Glutaredoxin offers a binder a chemically mixed site: a helix face where leucine, isoleucine and threonine lie among acidic residues, bordered by loops bearing asparagine and lysine. The problem is to cover the nonpolar surface while finding partners for the polar groups that lose their water.

The target sequence is: MTETVKVTITQFKWAGKLGPFRIKTTCNECDLTTTILNGLMVNELKDKNVDLEIKPWLDNLFYCLLRGAWHAPIVMVNGKKFHQFSYRQPLFNKQKLLELVDSLGKEG

The starting binder, a nanobody, is: QVQLVESGGGLVQPGGRLRLSCAASGFTFSKNPMQWYRQSPGTERELVAAISSDGSLADYGDSVKGRFTISRDNAKTTVYLEMNSLKPEDTATYYCSADEDYEEYWGRGTQVTVSS

The predicted pose of the binder on its target:
Amino acid sequence: MTETVKVTITQFKWAGKLGPFRIKTTCNECDLTTTILNGLMVNELKDKNVDLEIKPWLDNLFYCLLRGAWHAPIVMVNGKKFHQFSYRQPLFNKQKLLELVDSLGKEG
Amino acid sequence: QVQLVESGGGLVQPGGRLRLSCAASGFTFSKNPMQWYRQSPGTERELVAAISSDGSLADYGDSVKGRFTISRDNAKTTVYLEMNSLKPEDTATYYCSADEDYEEYWGRGTQVTVSS
């Protein structure tokens, strides 16, 4: 077994349906997180077995809440919360994400 | 037509300073985060700095944190990278990047060489 295991990174943004309204704008932290993740996918992660998904948090509310994720931007790796916004740490740690992806890719 | 044009690169001695500029056009600059990447020969591109659309939030690669500062002027549609305490390891081609409608756009790059 020499194949790397696929790793899925999922970001949830402040967006989606709230009652009868659809929230179309998102937060600066969410947009910056998306931009950084897109950059990683075409650079640091380009030769790795990694998928990136960007989803609206409000359309995935129960899924996220069951995983302890209640404040966008949220970053999950293989369905497990890696980071969510806090005032102390508004953005995910890039080096730790890269280390986690490498570790998970080897566990195949 | 998205266009990103980097400038301000050059040859500088260790410990020196440079300021890179990236003039942007063809998209709504004030609504898009901006990034700087760099690449040395034989290596992968690496993230140097990123800045939110309104400039209120920035993030940096570990190797440049404390030495480099990203900023933007939305009226001039320009993003900047102030580079201080330059080291030979900072020698690279520096690229400006924007993400617009789920497409990433890249400039042609500007060369920074740190050598005595």
């Amino acid at each position: 077994m020499t194949e790397t295991v696929k790793v899925t990174i999922t970001q949830f943004k402040w967006a989606g349906k709230l009652g009868p309204f659809r929230i179309k704008t998102t937060c600066n932290e969410c947009d910056l997180t998306t931009t950084i993740l897109n950059g990683l996918m075409v650079n640091e992660l380009k030769d790795k077995n990694v998928d990136l998904e960007i989803k609206p948090w409000l359309d995935n509310l129960f899924y996220c809440l069951l995983r302890g994720a209640w404040h966008a931007p949220i970053v999950m790796v293989n369905g497990k919360k890696f980071h969510q916004f806090s005032y102390r740490q508004p953005l995910f740690n890039k080096q730790k994400l890269l280390e986690l992806v490498d570790s998970l890719g080897k566990e195949g | 037509q998205v266009q990103l044009v980097e400038s301000g690169g050059g040859l500088v001695q260790p410990g020196g300073r440079l300021r890179l500029s990236c003039a942007a056009s063809g998209f709504t600059f004030s609504k898009n985060p901006m990034q700087w990447y760099r690449q040395s020969p034989g290596t992968e591109r690496e993230l140097v700095a990123a800045i939110s659309s309104d400039g209120s939030l920035a993030d940096y690669g570990d190797s440049v944190k404390g030495r480099f500062t990203i900023s933007r002027d939305n009226a001039k549609t320009t993003v900047y990278l102030e580079m201080n305490s330059l080291k030979p390891e900072d020698t690279a081609t520096y690229y400006c990047s924007a993400d617009e409608d789920y497409e990433e756009y890249w400039g042609r790059g500007t060369q920074v060489t740190v050598s005595s």

Numbering runs sequentially along each chain and follows no antibody scheme. All structures and binding effects here are computed, and experiments might tell a different story. Each mutant is made from, and compared with, the best design so far, called the template.

## Mutant 1: positions 54 and 59

Changing aspartate 54 to serine and aspartate 59 to glutamate puts the mutant far behind in the prediction. Both lie in the binder's CDR2, where Asp54 hydrogen-bonds to target Asn28 and Asp59 rests against target Leu91. One side chain loses its charge and the other grows longer, but without a reliable model of the complex or separate tests, neither can be blamed.

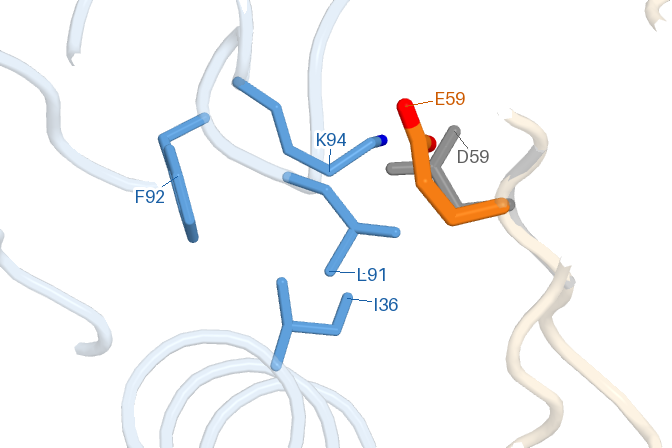
Aspartate 59 to glutamate, overlaid on the template's pose, with the old side chain gray, the new one orange, and target Ile36, Leu91, Phe92 and Lys94 blue. Only one of the repeated predictions is pictured each time, with dashes for its possible hydrogen bonds; the text goes by what most predictions agree on, which may be fewer bonds.

## Mutant 2: position 33

Proline 33 to serine is predicted to destabilize the complex greatly. The proline ring, in CDR1, lies against Asp31, Leu32 and Thr35 on the target helix. The mutant cannot be placed with confidence, but a small polar serine plausibly offers this patch too little nonpolar surface.

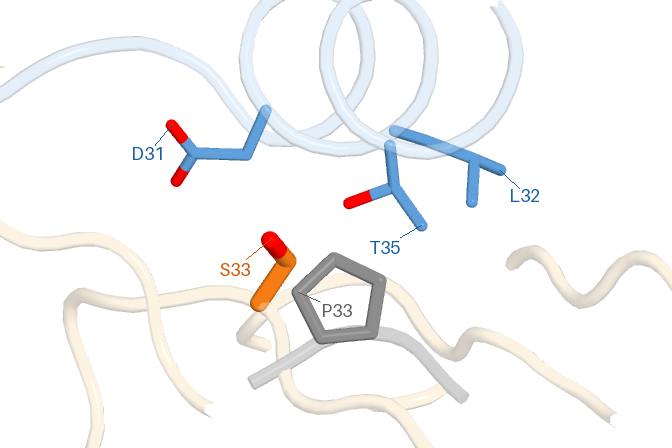
Proline 33 to serine, with target Asp31, Leu32 and Thr35.

## Mutant 3: position 35

Glutamine 35 to glutamate is expected to hurt badly. Binder Gln35 contacts target Thr35 and hydrogen-bonds to its backbone. Glutamate has nearly the same shape but cannot donate a hydrogen bond, and its charge is costly to bury. Either could explain why no dependable binding mode emerges.

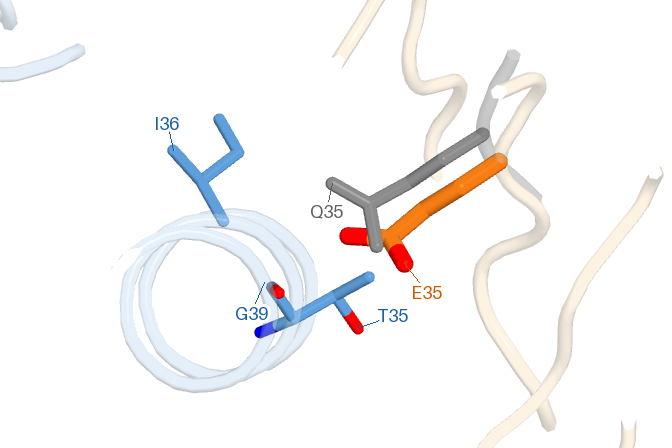
Glutamine 35 to glutamate, with target Thr35, Ile36 and Gly39.

## Mutant 4: position 56

Serine 56 to leucine comes out behind in the prediction. This CDR2 serine only grazes target Asn28, and the leucine's contacts are uncertain. A bulky hydrocarbon is probably a poor neighbor for that polar amide.

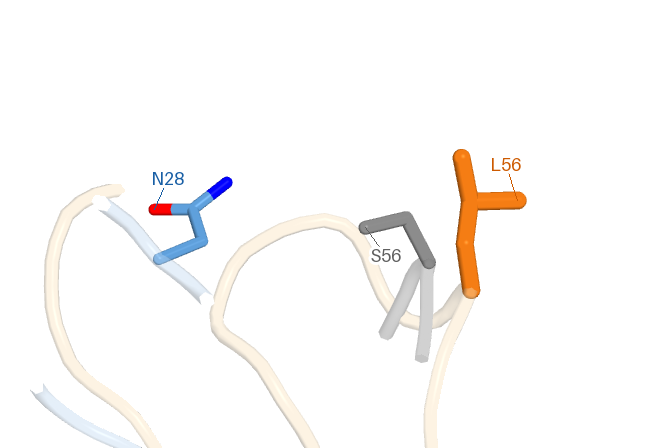
Serine 56 to leucine, with target Asn28.

## Mutant 5: position 53

A large predicted destabilization follows from changing serine 53 to aspartate. Binder Ser53, also in CDR2, lightly touches target Asn28. The mutant's placement is unresolved, though repulsion from nearby target Asp31 is a reasonable suspicion.

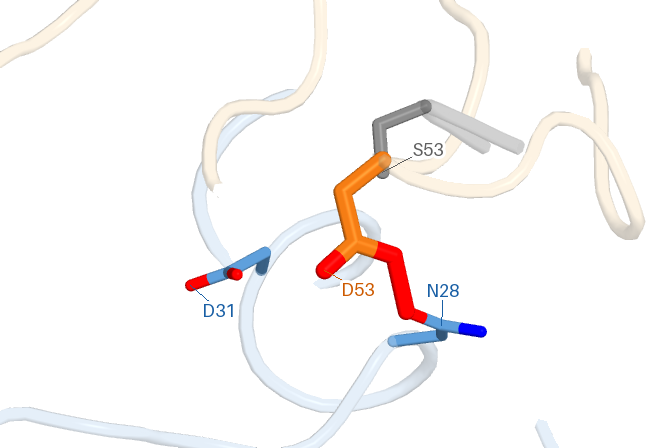
Serine 53 to aspartate, with target Asn28 and Asp31.

## Mutant 6: position 59

Aspartate 59 to glycine falls far behind in the prediction. Glycine removes the side chain that meets target Leu91, and the model no longer settles on an arrangement. This suggests that the aspartate supplies something the interface depends on.

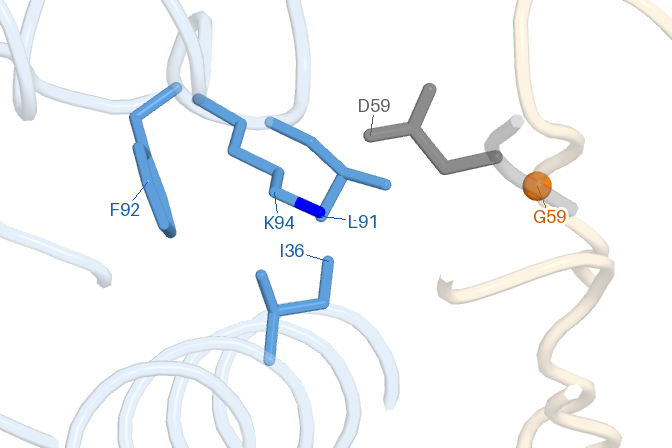
Aspartate 59 to glycine, with target Ile36, Leu91, Phe92 and Lys94.

## Mutant 7: position 33

Proline 33 to threonine comes out ahead in the prediction and replaces the starting design as the template. Where proline touches target Asp31, Leu32 and Thr35, threonine keeps only Thr35. Elsewhere, the binder's framework gains contacts: Glu44 meets target Lys46, the Arg45 backbone hydrogen-bonds to target Asn43, and Leu47 trades target Lys94 for Gly39. Binder Ala50 leaves target Ile36, and binder Asp99 loses its hydrogen bond to target Asn38.

The benefit may therefore lie in how the whole nanobody sits. Threonine also has a methyl group that serine lacks, which may preserve enough of proline's nonpolar character.

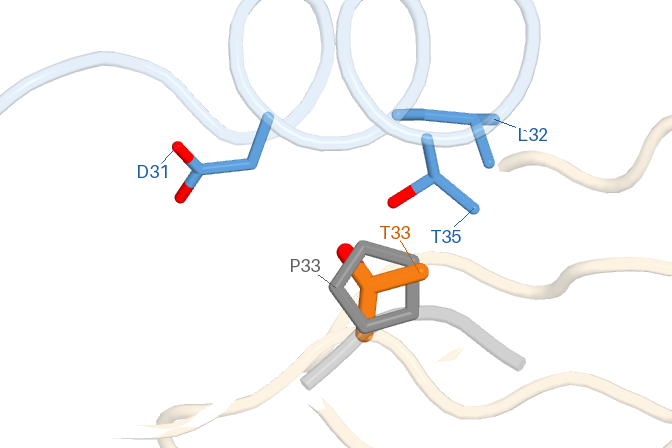
Proline 33 to threonine, with target Asp31, Leu32 and Thr35.

## Mutant 8: position 51

Isoleucine 51 to leucine is expected to hurt severely. Binder Ile51 has only marginal contact with target Leu32, and the mutant yields no trustworthy complex, so the contacts do not explain the result. Moving the side chain's branch point may disturb the packing that supports CDR2.

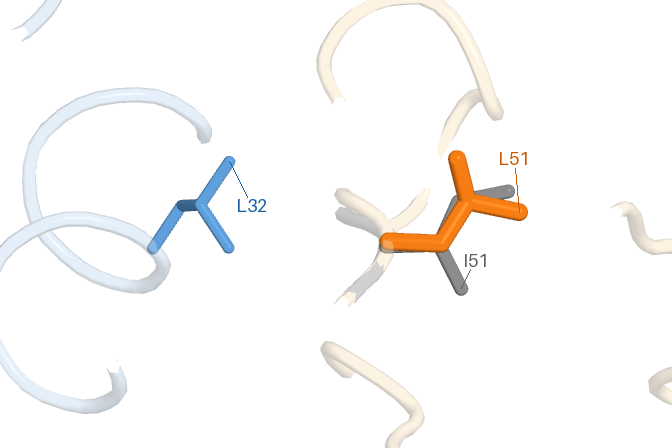
Isoleucine 51 to leucine, with target Leu32.

## Mutant 9: position 99

Changing aspartate 99 to tyrosine is predicted to destabilize the complex strongly. In this template, Asp99 of CDR3 just brushes target Thr35. The large ring may be hard to accommodate in this setting, but the modelled complex is too uncertain to show a cause.

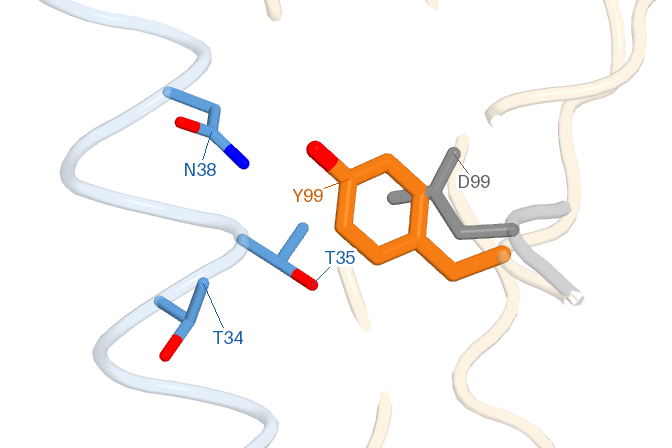
Aspartate 99 to tyrosine, overlaid on the template's pose, with target Thr34, Thr35 and Asn38.

## Mutant 10: positions 57 and 99

Together, leucine 57 to tyrosine and aspartate 99 to isoleucine land far behind in the prediction. In the template, binder Leu57 lies against target Glu29 and Pro90, while Asp99 scarcely reaches target Thr35. The mutant adds bulk at one site and removes charge at the other. Its contacts are unknown, and the effects cannot be separated.

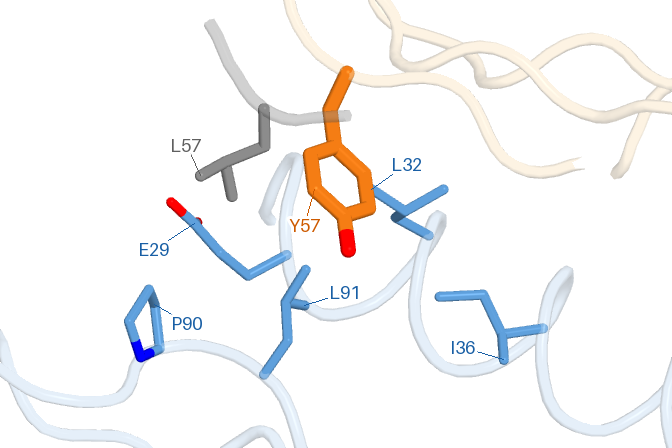
Leucine 57 to tyrosine, with target Glu29, Leu32, Ile36, Pro90 and Leu91.

## Mutant 11: position 50

Alanine 50 to valine is expected to hurt a great deal. Binder Ala50 makes only glancing contact with target Leu32 and Thr35, but light contact need not mean spare room. The mutant has no convincing fit, perhaps because branched valine crowds the helix or its own neighbors.

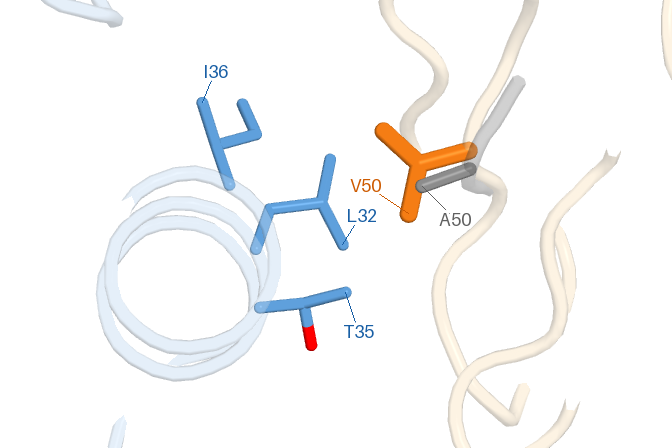
Alanine 50 to valine, with target Leu32, Thr35 and Ile36.

## Mutant 12: positions 52 and 59

The prediction puts serine 52 to aspartate, combined with aspartate 59 to glutamate, far behind. Binder Ser52 skims target Asn28 and Leu32, while Asp59 now contacts target Ile36 and forms a salt bridge with target Lys94. New charge near the leucine could be costly, as could lengthening the bridging side chain. With the mutant's orientation undetermined, either or both may be responsible.

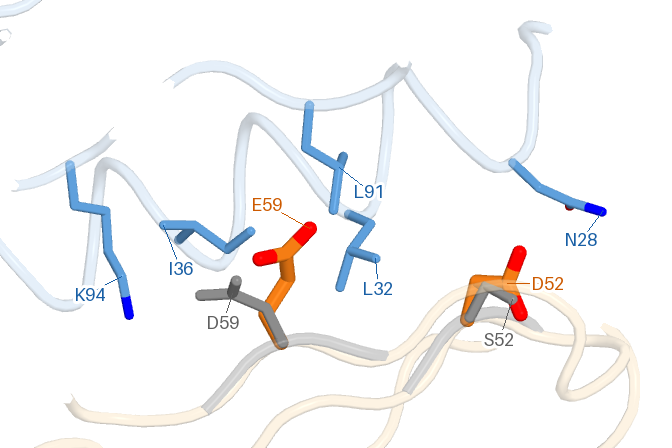
Serine 52 to aspartate and aspartate 59 to glutamate, overlaid on the template's pose, with target Asn28, Leu32, Ile36, Leu91 and Lys94.

## Mutant 13: position 53

Serine 53 to arginine is predicted to stabilize the complex, and it joins Thr33 in the template. Before the change, the serine hydrogen-bonds to target Asn28. Arginine keeps that partner, adds a hydrogen bond to the backbone of target Thr26, and forms a salt bridge with target Asp31. A long, positive hydrogen-bond donor appears to suit this corner, consistent with the poor showing of aspartate here.

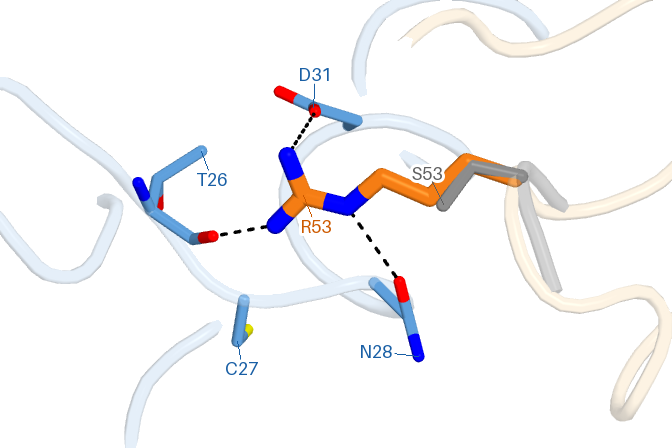
Serine 53 to arginine, with target Thr26, Cys27, Asn28 and Asp31.

## Mutant 14: positions 33 and 53

Threonine 33 to proline with arginine 53 to glycine comes out far behind in the prediction. Proline regains target Asp31 and Leu32 alongside Thr35, but glycine holds none of arginine's partners, and the nanobody shifts. Binder Tyr37, Ala50 and Asp99 pick up target Asn43, Ile36 and Thr35, respectively. Meanwhile, the binder's Arg45 backbone loses its bond to target Asn43, Leu47 leaves target Gly39, and Asp59 leaves target Ile36. Both changes remove residues favored earlier, so both may contribute.

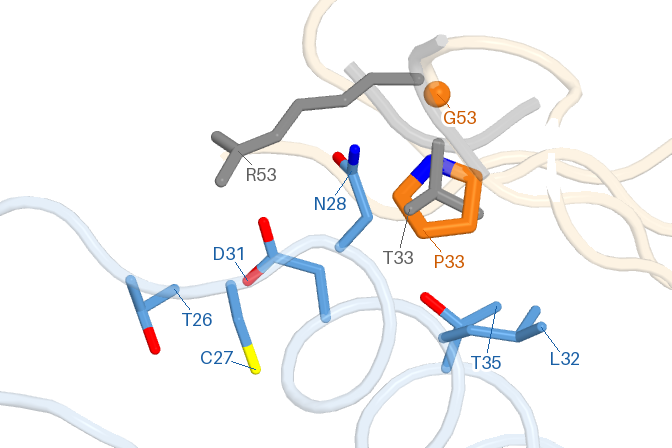
Threonine 33 to proline and arginine 53 to glycine, with target Thr26, Cys27, Asn28, Asp31, Leu32 and Thr35.

## Mutant 15: positions 32 and 99

Asparagine 32 to tyrosine with aspartate 99 to tyrosine is expected to help, and both enter the template. Binder position 32 has no lasting target contact before or after. Asp99 has none either, whereas Tyr99 lies against target Asp31 and Thr34. Binder Thr33 gains target Leu32, and Ser52 gains a hydrogen bond to target Asn28. Binder Arg53 now bonds to that asparagine through its own backbone and gives up the salt bridge with target Asp31.

Tyr99 alone is strongly disfavored in mutant 9, so context evidently matters. Tyr32, the previously adopted Arg53, or both may let the ring settle on the helix. Neither tyrosine can take sole credit.

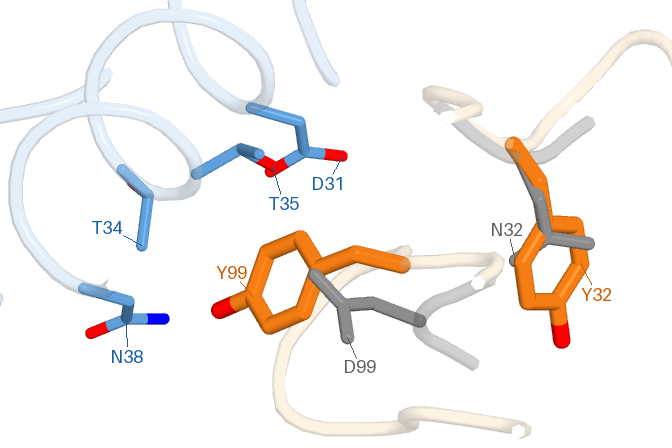
Asparagine 32 to tyrosine and aspartate 99 to tyrosine, with target Asp31, Thr34, Thr35 and Asn38.

## Mutant 16: position 57

Leucine 57 to lysine is predicted to destabilize the complex sharply. Lysine retains leucine's contacts with target Glu29 and Pro90 and even forms a salt bridge with Glu29. However, binder Thr33 loses target Thr35, and binder Glu44 loses its salt bridge with target Lys46. The new ion pair may not repay those distant losses and the cost of stripping water from lysine.

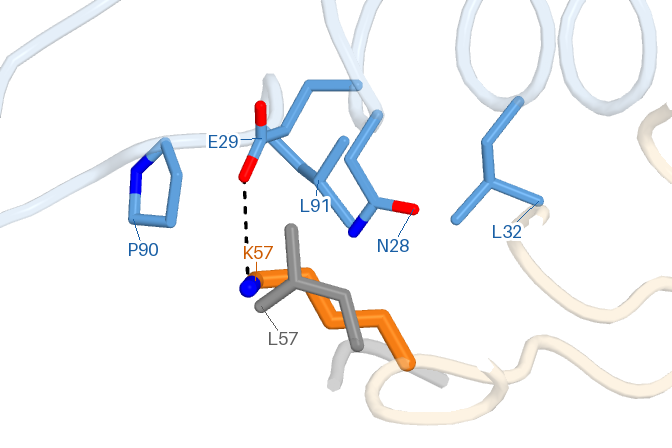
Leucine 57 to lysine, with target Asn28, Glu29, Leu32, Pro90 and Leu91.

## Mutant 17: position 59

Aspartate 59 to isoleucine is expected to hurt greatly. The aspartate touches target Ile36 and pairs with target Lys94. Isoleucine could offer nonpolar contact but no charge, and the mutant finds no well-defined seat. Considering glycine and, less conclusively, glutamate, this position seems to prefer a short acid.

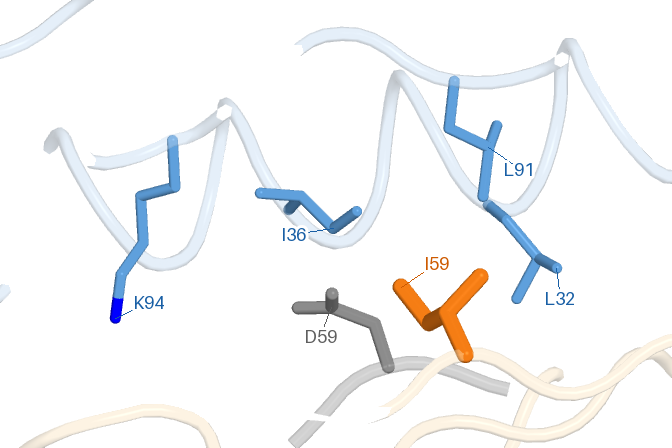
Aspartate 59 to isoleucine, with target Leu32, Ile36, Leu91 and Lys94.

## What the site asks of a binder

The best design is mutant 15, which comes out far ahead of the start in the prediction and has a confidently modelled interface. It carries asparagine 32 to tyrosine, proline 33 to threonine, serine 53 to arginine and aspartate 99 to tyrosine.

Its sequence is: QVQLVESGGGLVQPGGRLRLSCAASGFTFSKYTMQWYRQSPGTERELVAAISRDGSLADYGDSVKGRFTISRDNAKTTVYLEMNSLKPEDTATYYCSAYEDYEEYWGRGTQVTVSS

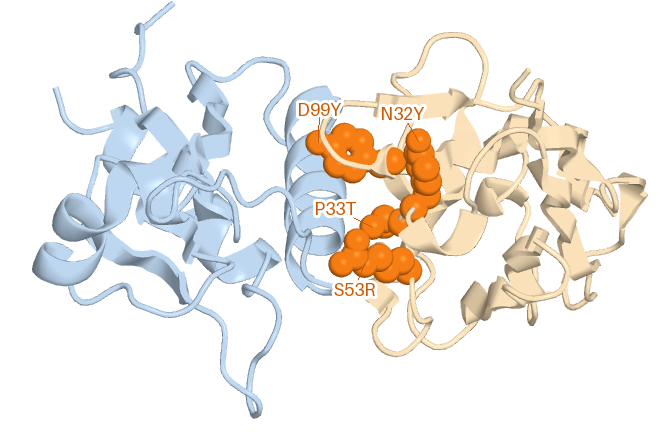
The final complex, with the target pale blue, the binder pale orange, and side chains that differ from the start as orange spheres.

Along the target helix, the predictions favor uncharged binder side chains: Thr33 against target Leu32 and Thr35, Gln35 against target Thr35, and Tyr37 and Leu47 over target Gly39. Binder Tyr99 covers target Asp31 and Thr34, but is favored only in the design that also has Tyr32 and Arg53.

Around target Asn28, they favor hydrogen bonding from binder Ser52, Arg53, Asp54 and Ser56, with the arginine also reaching the backbone of target Thr26. Nearby, nonpolar binder Leu57 suits target Glu29 and Pro90. Binder Asp59, Glu44 and Asp101 form modelled salt bridges with target Lys94, Lys46 and Lys13, respectively, although only Asp59 is probed by changes.

The predictions argue against acids at binder positions 35 and 53, added hydrophobic bulk at 50 and 56, serine at 33, leucine at 51, lysine at 57, and replacing Asp59. They favor new contacts that the rest of the interface can accommodate.